# A helical minibinder against a Pseudomonas DUF2591 protein

The target is a DUF2591 domain-containing protein from Pseudomonas. Its binding site is a stretch of β-strands and adjoining loops, where aromatic and aliphatic side chains lie among charged ones.

Target sequence: MSDRELLALAAKALDDPKLFANTTGGPWQYWIGFCEEMQCDVTRLWNPLEDDGDALRLANSVRLTIYHADLAVVVKHKQYSWEWLGEMVPEDGGDRNAAARRAIVRAAAEIGKSMQEKH

Starting binder, 92 residues: MKEELKKLLNQLAFLLLALFDALKKPEEQKALKKFVKIIENNEESIEEIVEELKKYYEKIEEAFEENNNEDPSELYESAKESFEKILEEIEQ

Backbone model:
Amino acid sequence: MSDRELLALAAKALDDPKLFANTTGGPWQYWIGFCEEMQCDVTRLWNPLEDDGDALRLANSVRLTIYHADLAVVVKHKQYSWEWLGEMVPEDGGDRNAAARRAIVRAAAEIGKSMQEKH
Amino acid sequence: MKEELKKLLNQLAFLLLALFDALKKPEEQKALKKFVKIIENNEESIEEIVEELKKYYEKIEEAFEENNNEDPSELYESAKESFEKILEEIEQ
């Protein structure tokens, strides 16, 4: 599953009307508000695979449990208690945040996938 | 079918890794890290992987039996459910 597909499913799990992507392949964005001075909508990029804040807000919003082992990060959702997802922490240990972000997004994507319902 | 079973095996390996971490068993955690790579790289047969994961799961059971008064952890319950699902998939 591509990173683009993961982000779309994670966005589905958030189910937030302020979160959107403009076109096929376009970046996900969060609507901040309308700026009266510039007479335009103000947005910011949303990417929980790259941004710690976006990942934390995603994990909190879907209420993930996160367990930090020395060599891996494993996450689960309360409602899907048997389904843990893991990401290895790199040997140098310097990118545990990236492992956590990816585990969080993968877990949220599984929730979003289940919400899509089979058509 | 092999992709779904591989996902379940990967999930159980990470759960056992986390359990060995929680039980303060770093050598077993290191062994499971290497084993996750074996699963991901298809370096062993499904039968070999299941047999090896069963051995690790039995070590976890022994650790909980040694501590008779300790409540089962959420990780342990998840690992038990994961192992049961793997056995069901093999039988189907």
């Amino acid at each position: 599953m591509s990173d683009r597909e993961l982000l779309a499913l994670a966005a589905k799990a958030l189910d937030d009307p302020k979160l959107f992507a403009n076109t096929t392949g376009g970046p996900w964005q969060y609507w901040i508000g309308f700026c009266e001075e510039m007479q335009c909508d103000v947005t910011r990029l949303w990417n929980p695979l790259e941004d710690d804040g976006d990942a934390l807000r995603l994990a909190n919003s879907v209420r993930l449990t996160i367990y930090h082992a020395d060599l891996a990060v494993v996450v689960k959702h309360k409602q899907y208690s048997w389904e843990w997802l893991g990401e290895m922490v790199p040997e140098d240990g310097g990118d545990r945040n990236a492992a956590a972000r990816r585990a969080i997004v993968r877990a949220a994507a599984e929730i979003g996938k289940s919400m899509q319902e089979k058509h | 079918m092999k992709e779904e079973l591989k996902k379940l095996l990967n999930q159980l390996a990470f759960l056992l890794l986390a359990l060995f971490d929680a039980l303060k068993k770093p050598e077993e955690q290191k062994a499971l890290k290497k084993f996750v790579k074996i699963i991901e790289n298809n370096e062993e047969s499904i039968e070999e992987i299941v047999e090896e994961l069963k051995k690790y799961y039995e070590k976890i059971e022994e650790a909980f039996e040694e501590n008779n008064n300790e409540d089962p952890s959420e990780l342990y319950e998840s690992a038990k459910e994961s192992f049961e699902k793997i056995l069901e998939e093999i039988e189907q």

Every structure here is modeled, so each effect on binding is a prediction and not a measurement.

The binder's helix 1 lies across the strands, reaching the target's Y67, A72, V74 and W84. Helix 2 faces the target's L71, M88 and E91, and helix 4 meets its K76, W82 and W84. Each variant is made from the current lead, the best design up to that point, and compared with it.

## The target's M88 and the strand around Y67

With K2S, V36I and I46A together, computed binding goes up, and this variant becomes the current lead. Only position 36, in helix 2, has a steady contact: valine and isoleucine both rest against the target's M88. The extra carbon may improve that nonpolar fit, although the other replacements could contribute through the binder's own fold.

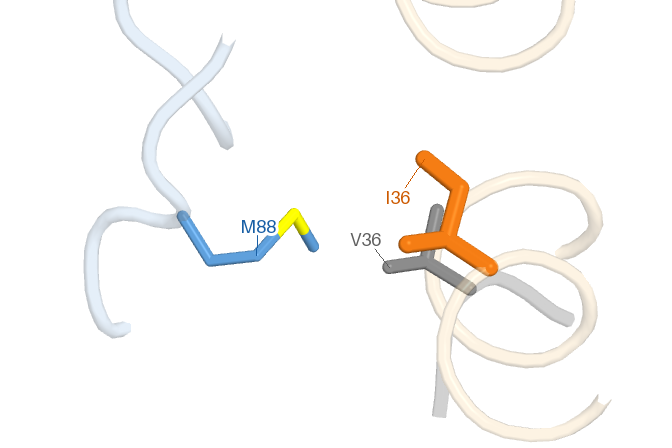
V36I beside the target's M88, with the old side chain in gray, the new one in orange and target residues in blue. Here and below, any dashes link polar atoms that lie close in one sampled model; the discussion ignores those that don't recur across predictions.

The pair D21G and Q29Y ranks far worse, and no reliable complex emerges. In the lead, D21 of helix 1 hydrogen-bonds to the target's Y67 and the backbone of D70, while Q29 of helix 2 bonds to the backbone of D70 and L71. Both replacements disturb the polar hold on the same target loop, so either could be responsible.

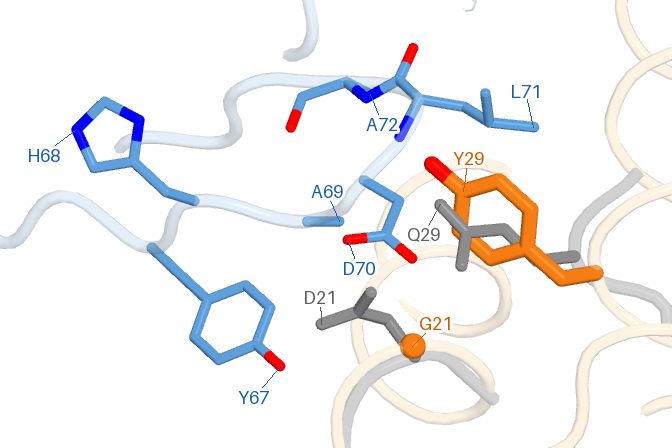
Q29Y and D21G, laid onto the earlier design's pose, near the target's Y67 through A72.

A variant carrying A18M, D21Y and S78V is predicted to bind far worse, with its placement uncertain. The binder's A18 and D21 both sit against the target's Y67, where larger side chains may not fit. Valine also lacks the hydroxyl through which S78, in helix 4, bonds to the target's W84.

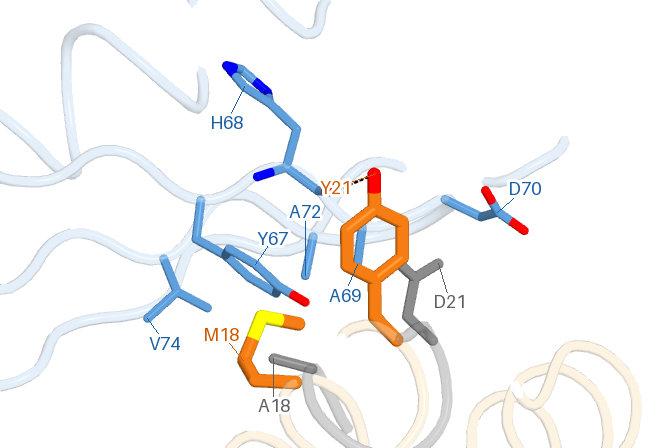
D21Y and A18M near the target's Y67, A69, D70 and V74.

## Contacts across the strands

L75N, in helix 4, ranks worse. Leucine lies against the target's Y67 and W84. Asparagine keeps the W84 contact and forms a hydrogen bond to the target's K76, but it loses Y67, and the binder's E74 gives up its salt bridge with K76 and its contact with W84. The new bond seems poor compensation for nonpolar packing and a charge pair.

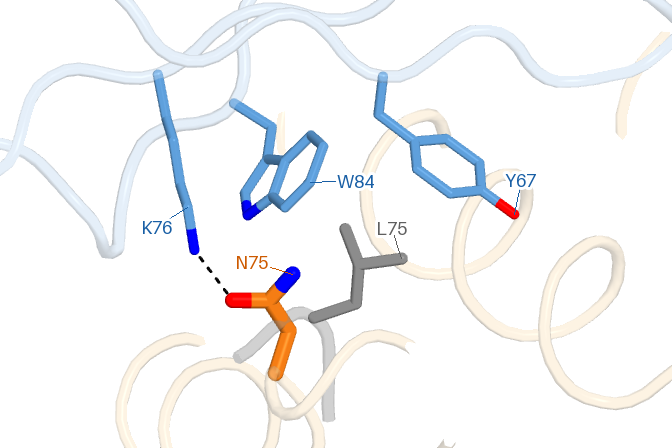
L75N among the target's Y67, K76 and W84.

Computed binding drops steeply with F14L, Q29G and E81N, and the binder finds no dependable position. Its F14, in helix 1, spreads over the target's A72, V74, G86, E87 and M88, a surface that leucine probably covers less well. The variant also removes the backbone bonds made by Q29 and alters E81, which meets the target's S81 and W82, so the causes cannot be separated.

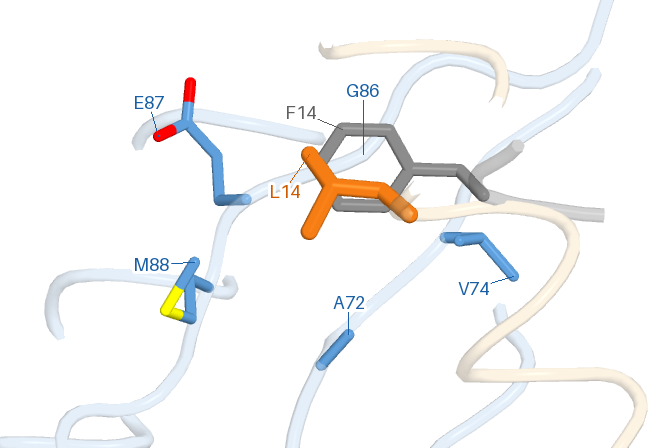
F14L over the target's A72, V74, G86, E87 and M88.

D21E alone is predicted to bind far worse, leaving no trustworthy model of the complex. Glutamate keeps the charge and adds just one methylene. This suggests that the bonds to the target's Y67 and D70 backbone depend on aspartate's exact reach. A longer side chain might also press its charge closer to that of D70.

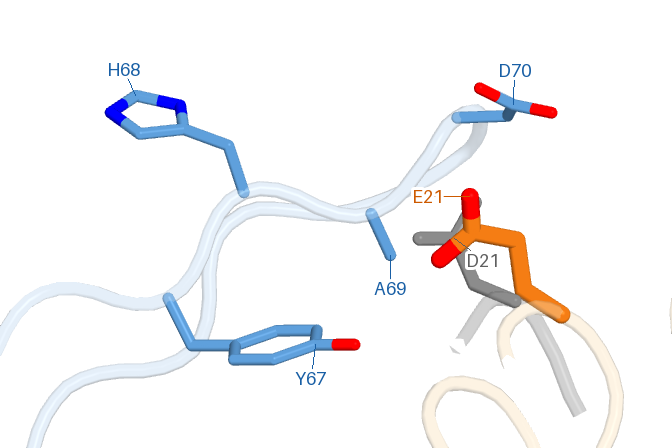
D21E near the target's Y67, H68, A69 and D70.

## The target's L71 and the stretch from M88 to E91

K33Y, in helix 2, is predicted to bind better and becomes the current lead. Lysine touches the target's L71 and M88. Tyrosine keeps both, extends to V89 and E91, and hydrogen-bonds to the V89 backbone, while the binder's K37 settles against M88. A broad ring plausibly covers this largely nonpolar patch better than a flexible, charged chain.

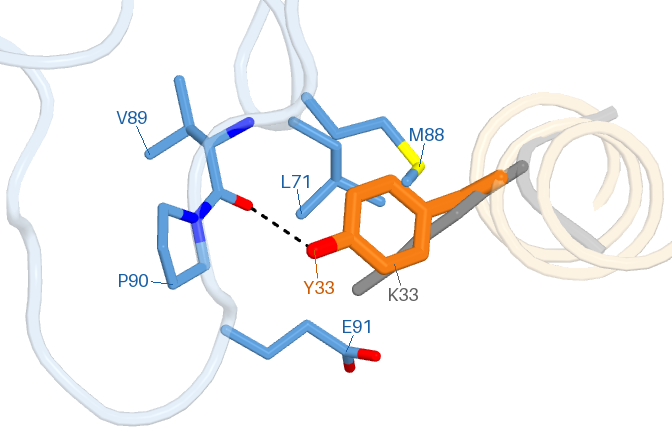
K33Y beside the target's L71, M88, V89, P90 and E91.

Y33F ranks about the same, so tyrosine stays. Phenylalanine still covers the target's L71, M88 and V89, and touches P90 in place of E91. The hydrogen bond disappears at no evident cost, which implies that the ring supplies most of tyrosine's advantage.

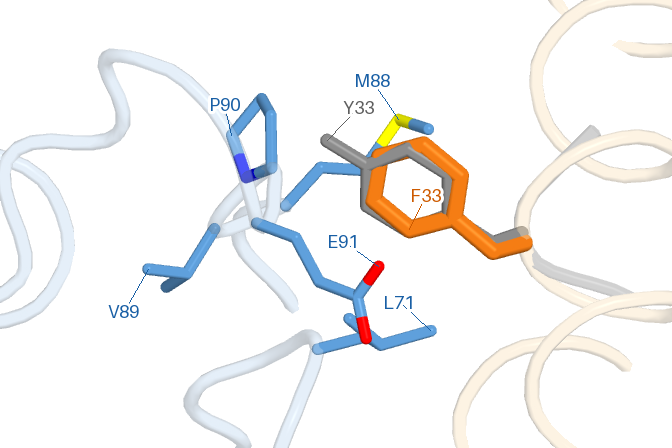
Y33F against the target's L71 and M88 through E91.

Combining F14Y, Y33W and K37F sends computed binding down. Tryptophan bonds to the backbone of the target's L71 and V89, and F37 retains the contact with M88. Tyrosine at binder position 14, however, no longer touches the target's V74. Its hydroxyl may shift the ring on a surface that suits phenylalanine, though no replacement is tested alone here.

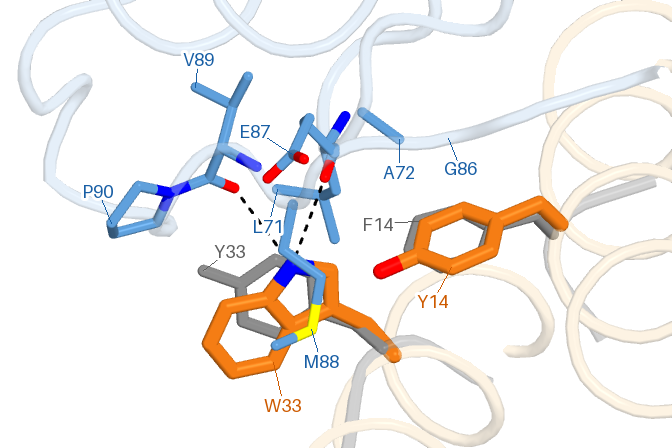
Y33W and F14Y with the target's L71, A72 and G86 through P90.

Y33W with L75A also ranks worse. Tryptophan again makes its backbone bonds, but alanine at binder position 75 has no steady target contact. Nearby, the binder's E74 stops packing against the target's K76 and W84, and S78 loses its bond to W84. Loosening of helix 4 would fit the L75N result, although tryptophan may share the cost.

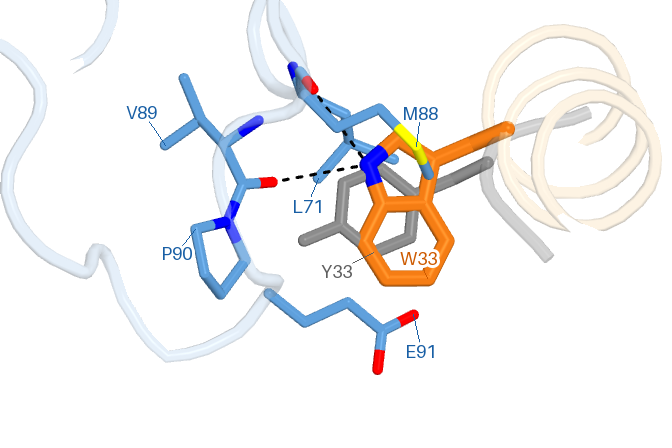
Y33W beside the target's L71, M88, V89, P90 and E91.

The variant with Y33E, K37Q and S78A is predicted to bind worse. Glutamate still touches the target's L71 and M88, but loses V89 and brings a negative charge near E91. The binder's Q37 leaves M88, and A78 touches W84 without a hydrogen bond. Any of these losses could matter, and a new salt bridge from the binder's K30 to E91 does not offset them.

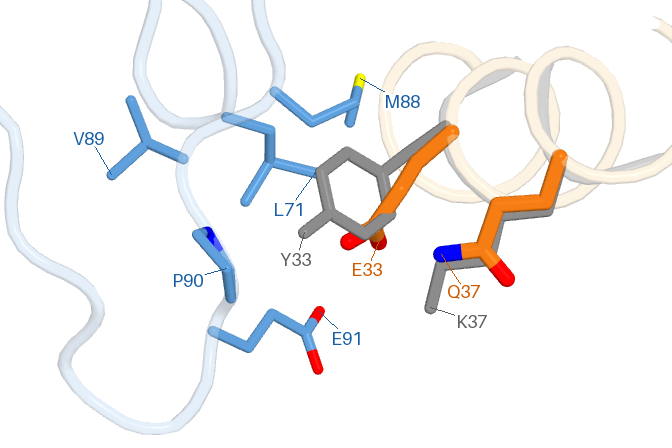
Y33E and K37Q near the target's L71 and M88 through E91.

## Helix 1 beside the target's A69 and A72

L17N ranks far worse, and the complex can no longer be modeled with confidence. The binder's leucine rests on the target's A72, whose methyl side chain offers an amide no hydrogen-bonding partner. The contact looks modest, but leucine may also help hold the binder's helices together.

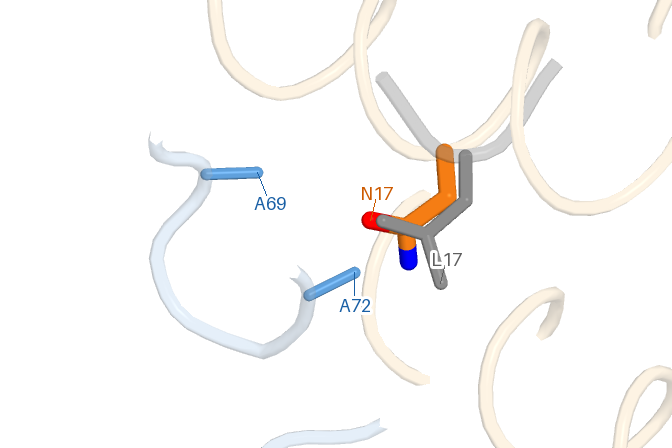
L17N near the target's A69 and A72.

With D21Y, K30G and S78R, computed binding falls sharply and no clear binding geometry remains. Aspartate's bonds to the target's Y67 and D70 are given up again, and a long, charged arginine replaces the serine that bonds to W84. The binder's K30 only grazes the target, though glycine could weaken helix 2. Given the D21E result, position 21 is a likely contributor.

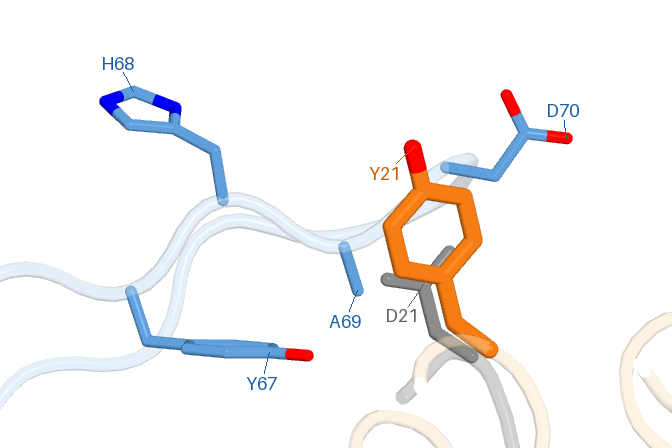
D21Y near the target's Y67, H68, A69 and D70.

## The binder's position 15 and the target's W84

L15Y, in helix 1, is predicted to bind far worse. Leucine contacts the target's W84. Tyrosine keeps that contact, bonds to the W84 backbone and reaches E83, while the binder's E74 stops packing against the target's K76. The contacts hardly explain so large a fall, but the ring may be too bulky to let neighboring helices seat well.

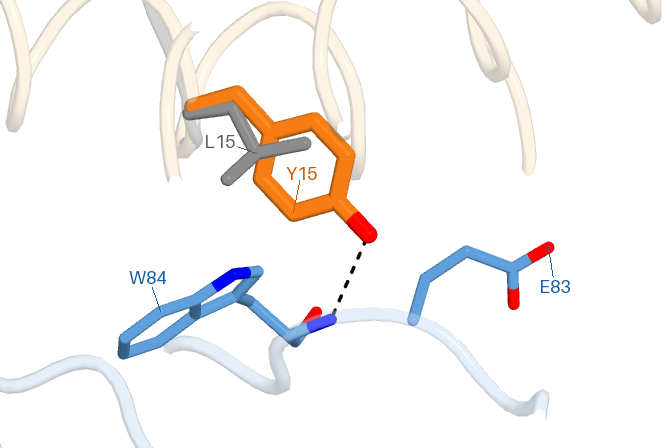
L15Y beside the target's E83 and W84.

L15F together with E40R ranks far worse. Phenylalanine still meets the target's W84, and arginine in helix 2 lies against M88, which glutamate only brushes. No lost contact accounts for the result. It fits the idea that a ring is unwelcome at position 15, although the charge reversal could also contribute.

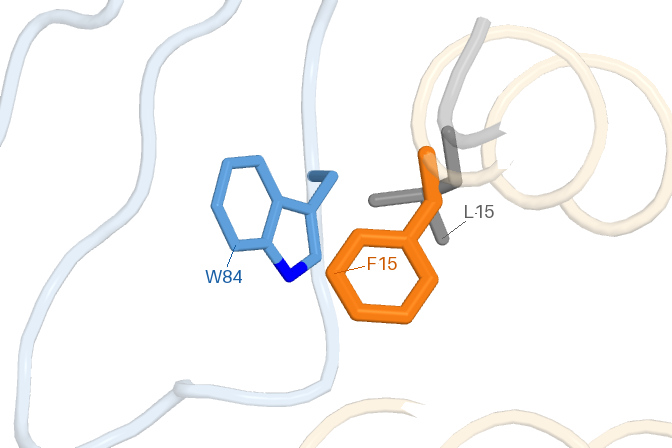
L15F against the target's W84.

For L15I with D71E, computed binding goes up, making this variant the current lead. Isoleucine contacts the target's W84 as leucine does, and binder position 71, in a loop, has no steady contact with either side chain. A compact, branched shape may fit the indole more closely, but the contacts do not show which replacement helps.

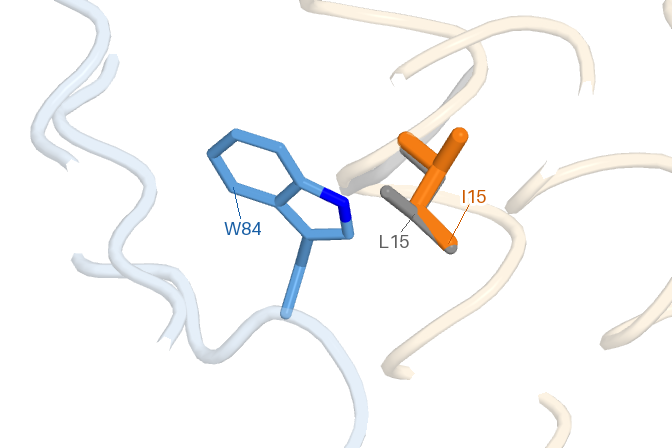
L15I against the target's W84.

## The target's Y67 and the margins of the site

A18E, A22D and K37M together are predicted to bind far worse, with no convincing arrangement of the two proteins. In the lead, A18 sits against the target's Y67 and the backbone of A22 bonds to it. Carboxylates here probably crowd the ring and add negative charge near the binder's D21 and the target's D70. The effect of methionine in place of K37, which touches the target's M88, cannot be separated.

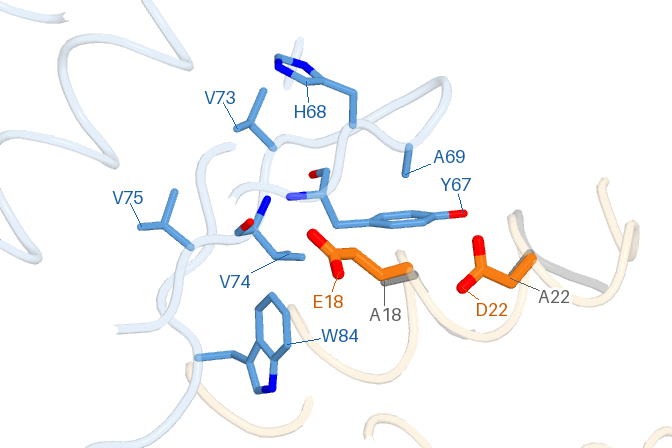
A18E and A22D, laid onto the earlier design's pose, near the target's Y67, A69, V74 and W84.

Q11D with I36Y ranks far worse. Binder position 11 only skims the target's E83 and W84 before and after, though aspartate puts a like charge in the vicinity of E83. Tyrosine still contacts the target's M88, but the binder's Q29 loses its bond to the D70 backbone. The larger ring may displace helix 2, and either replacement could carry the penalty.

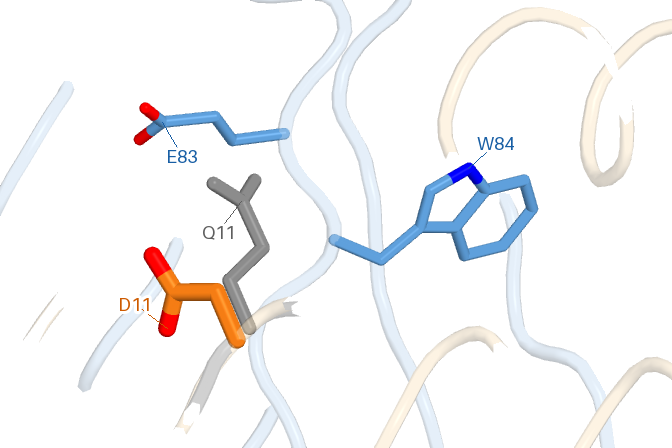
Q11D near the target's E83 and W84.

N41K and S82A leave computed binding essentially unchanged, and the lead is retained. K41, in helix 2, makes no steady contact. The binder's A82 and Q11 now touch the target's W82, and its K37 forms a salt bridge with E91. These additions at the margins appear to bring little net benefit.

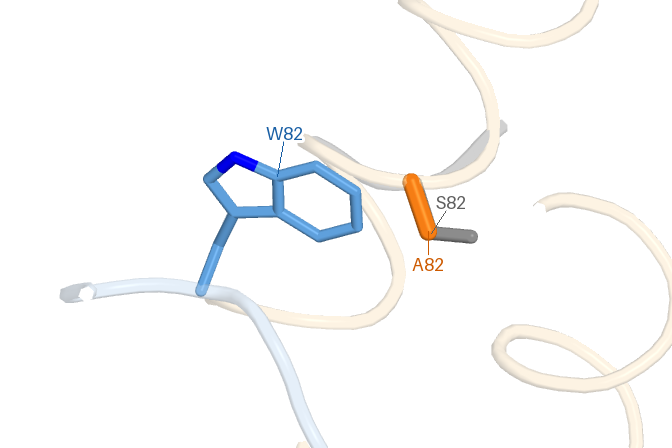
The binder's S82A beside the target's W82.

## The design and its site

The best design overall carries K2S, L15I, K33Y, V36I, I46A and D71E. It ranks far better than the starting binder, and its interface is modeled with confidence. Of these replacements, only K33Y shows a predicted gain on its own.

Final sequence: MSEELKKLLNQLAFILLALFDALKKPEEQKALYKFIKIIENNEESAEEIVEELKKYYEKIEEAFEENNNEEPSELYESAKESFEKILEEIEQ

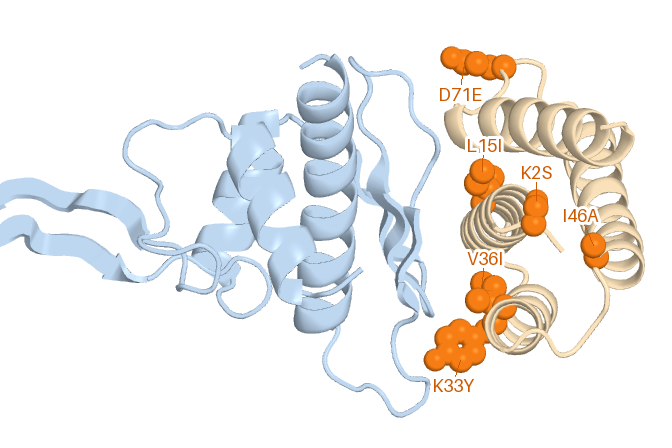
The final complex, with the target in pale blue, the binder in pale orange and side chains that differ from the start as orange spheres.

The predictions favor a nonpolar core with closely fitted polar contacts around it. Single replacements give the clearest guidance: aspartate at binder position 21 for the target's Y67 and D70 backbone, leucine at 17 against A72, leucine at 75 against W84, and tyrosine or phenylalanine at 33 over L71, M88 and V89. Position 15 appears to need a compact aliphatic side chain, leucine or isoleucine, against W84.

With less certainty, because the evidence comes from combined replacements, the predictions favor keeping the binder's F14 across the strands, A18 and A22 beside the target's Y67, Q29 at the D70 loop, I36 on M88 and S78 at W84. The binder's E74 salt bridge with the target's K76 is also part of the best model.

They argue against lengthening D21, making position 17 or 75 polar, and putting a ring at 15. Bulk at 18 or 36 and new negative charge near the target's acidic loops also appear in variants that rank worse. Extra contacts alone do not reliably raise computed binding, and the size and shape of each side chain seem to matter more.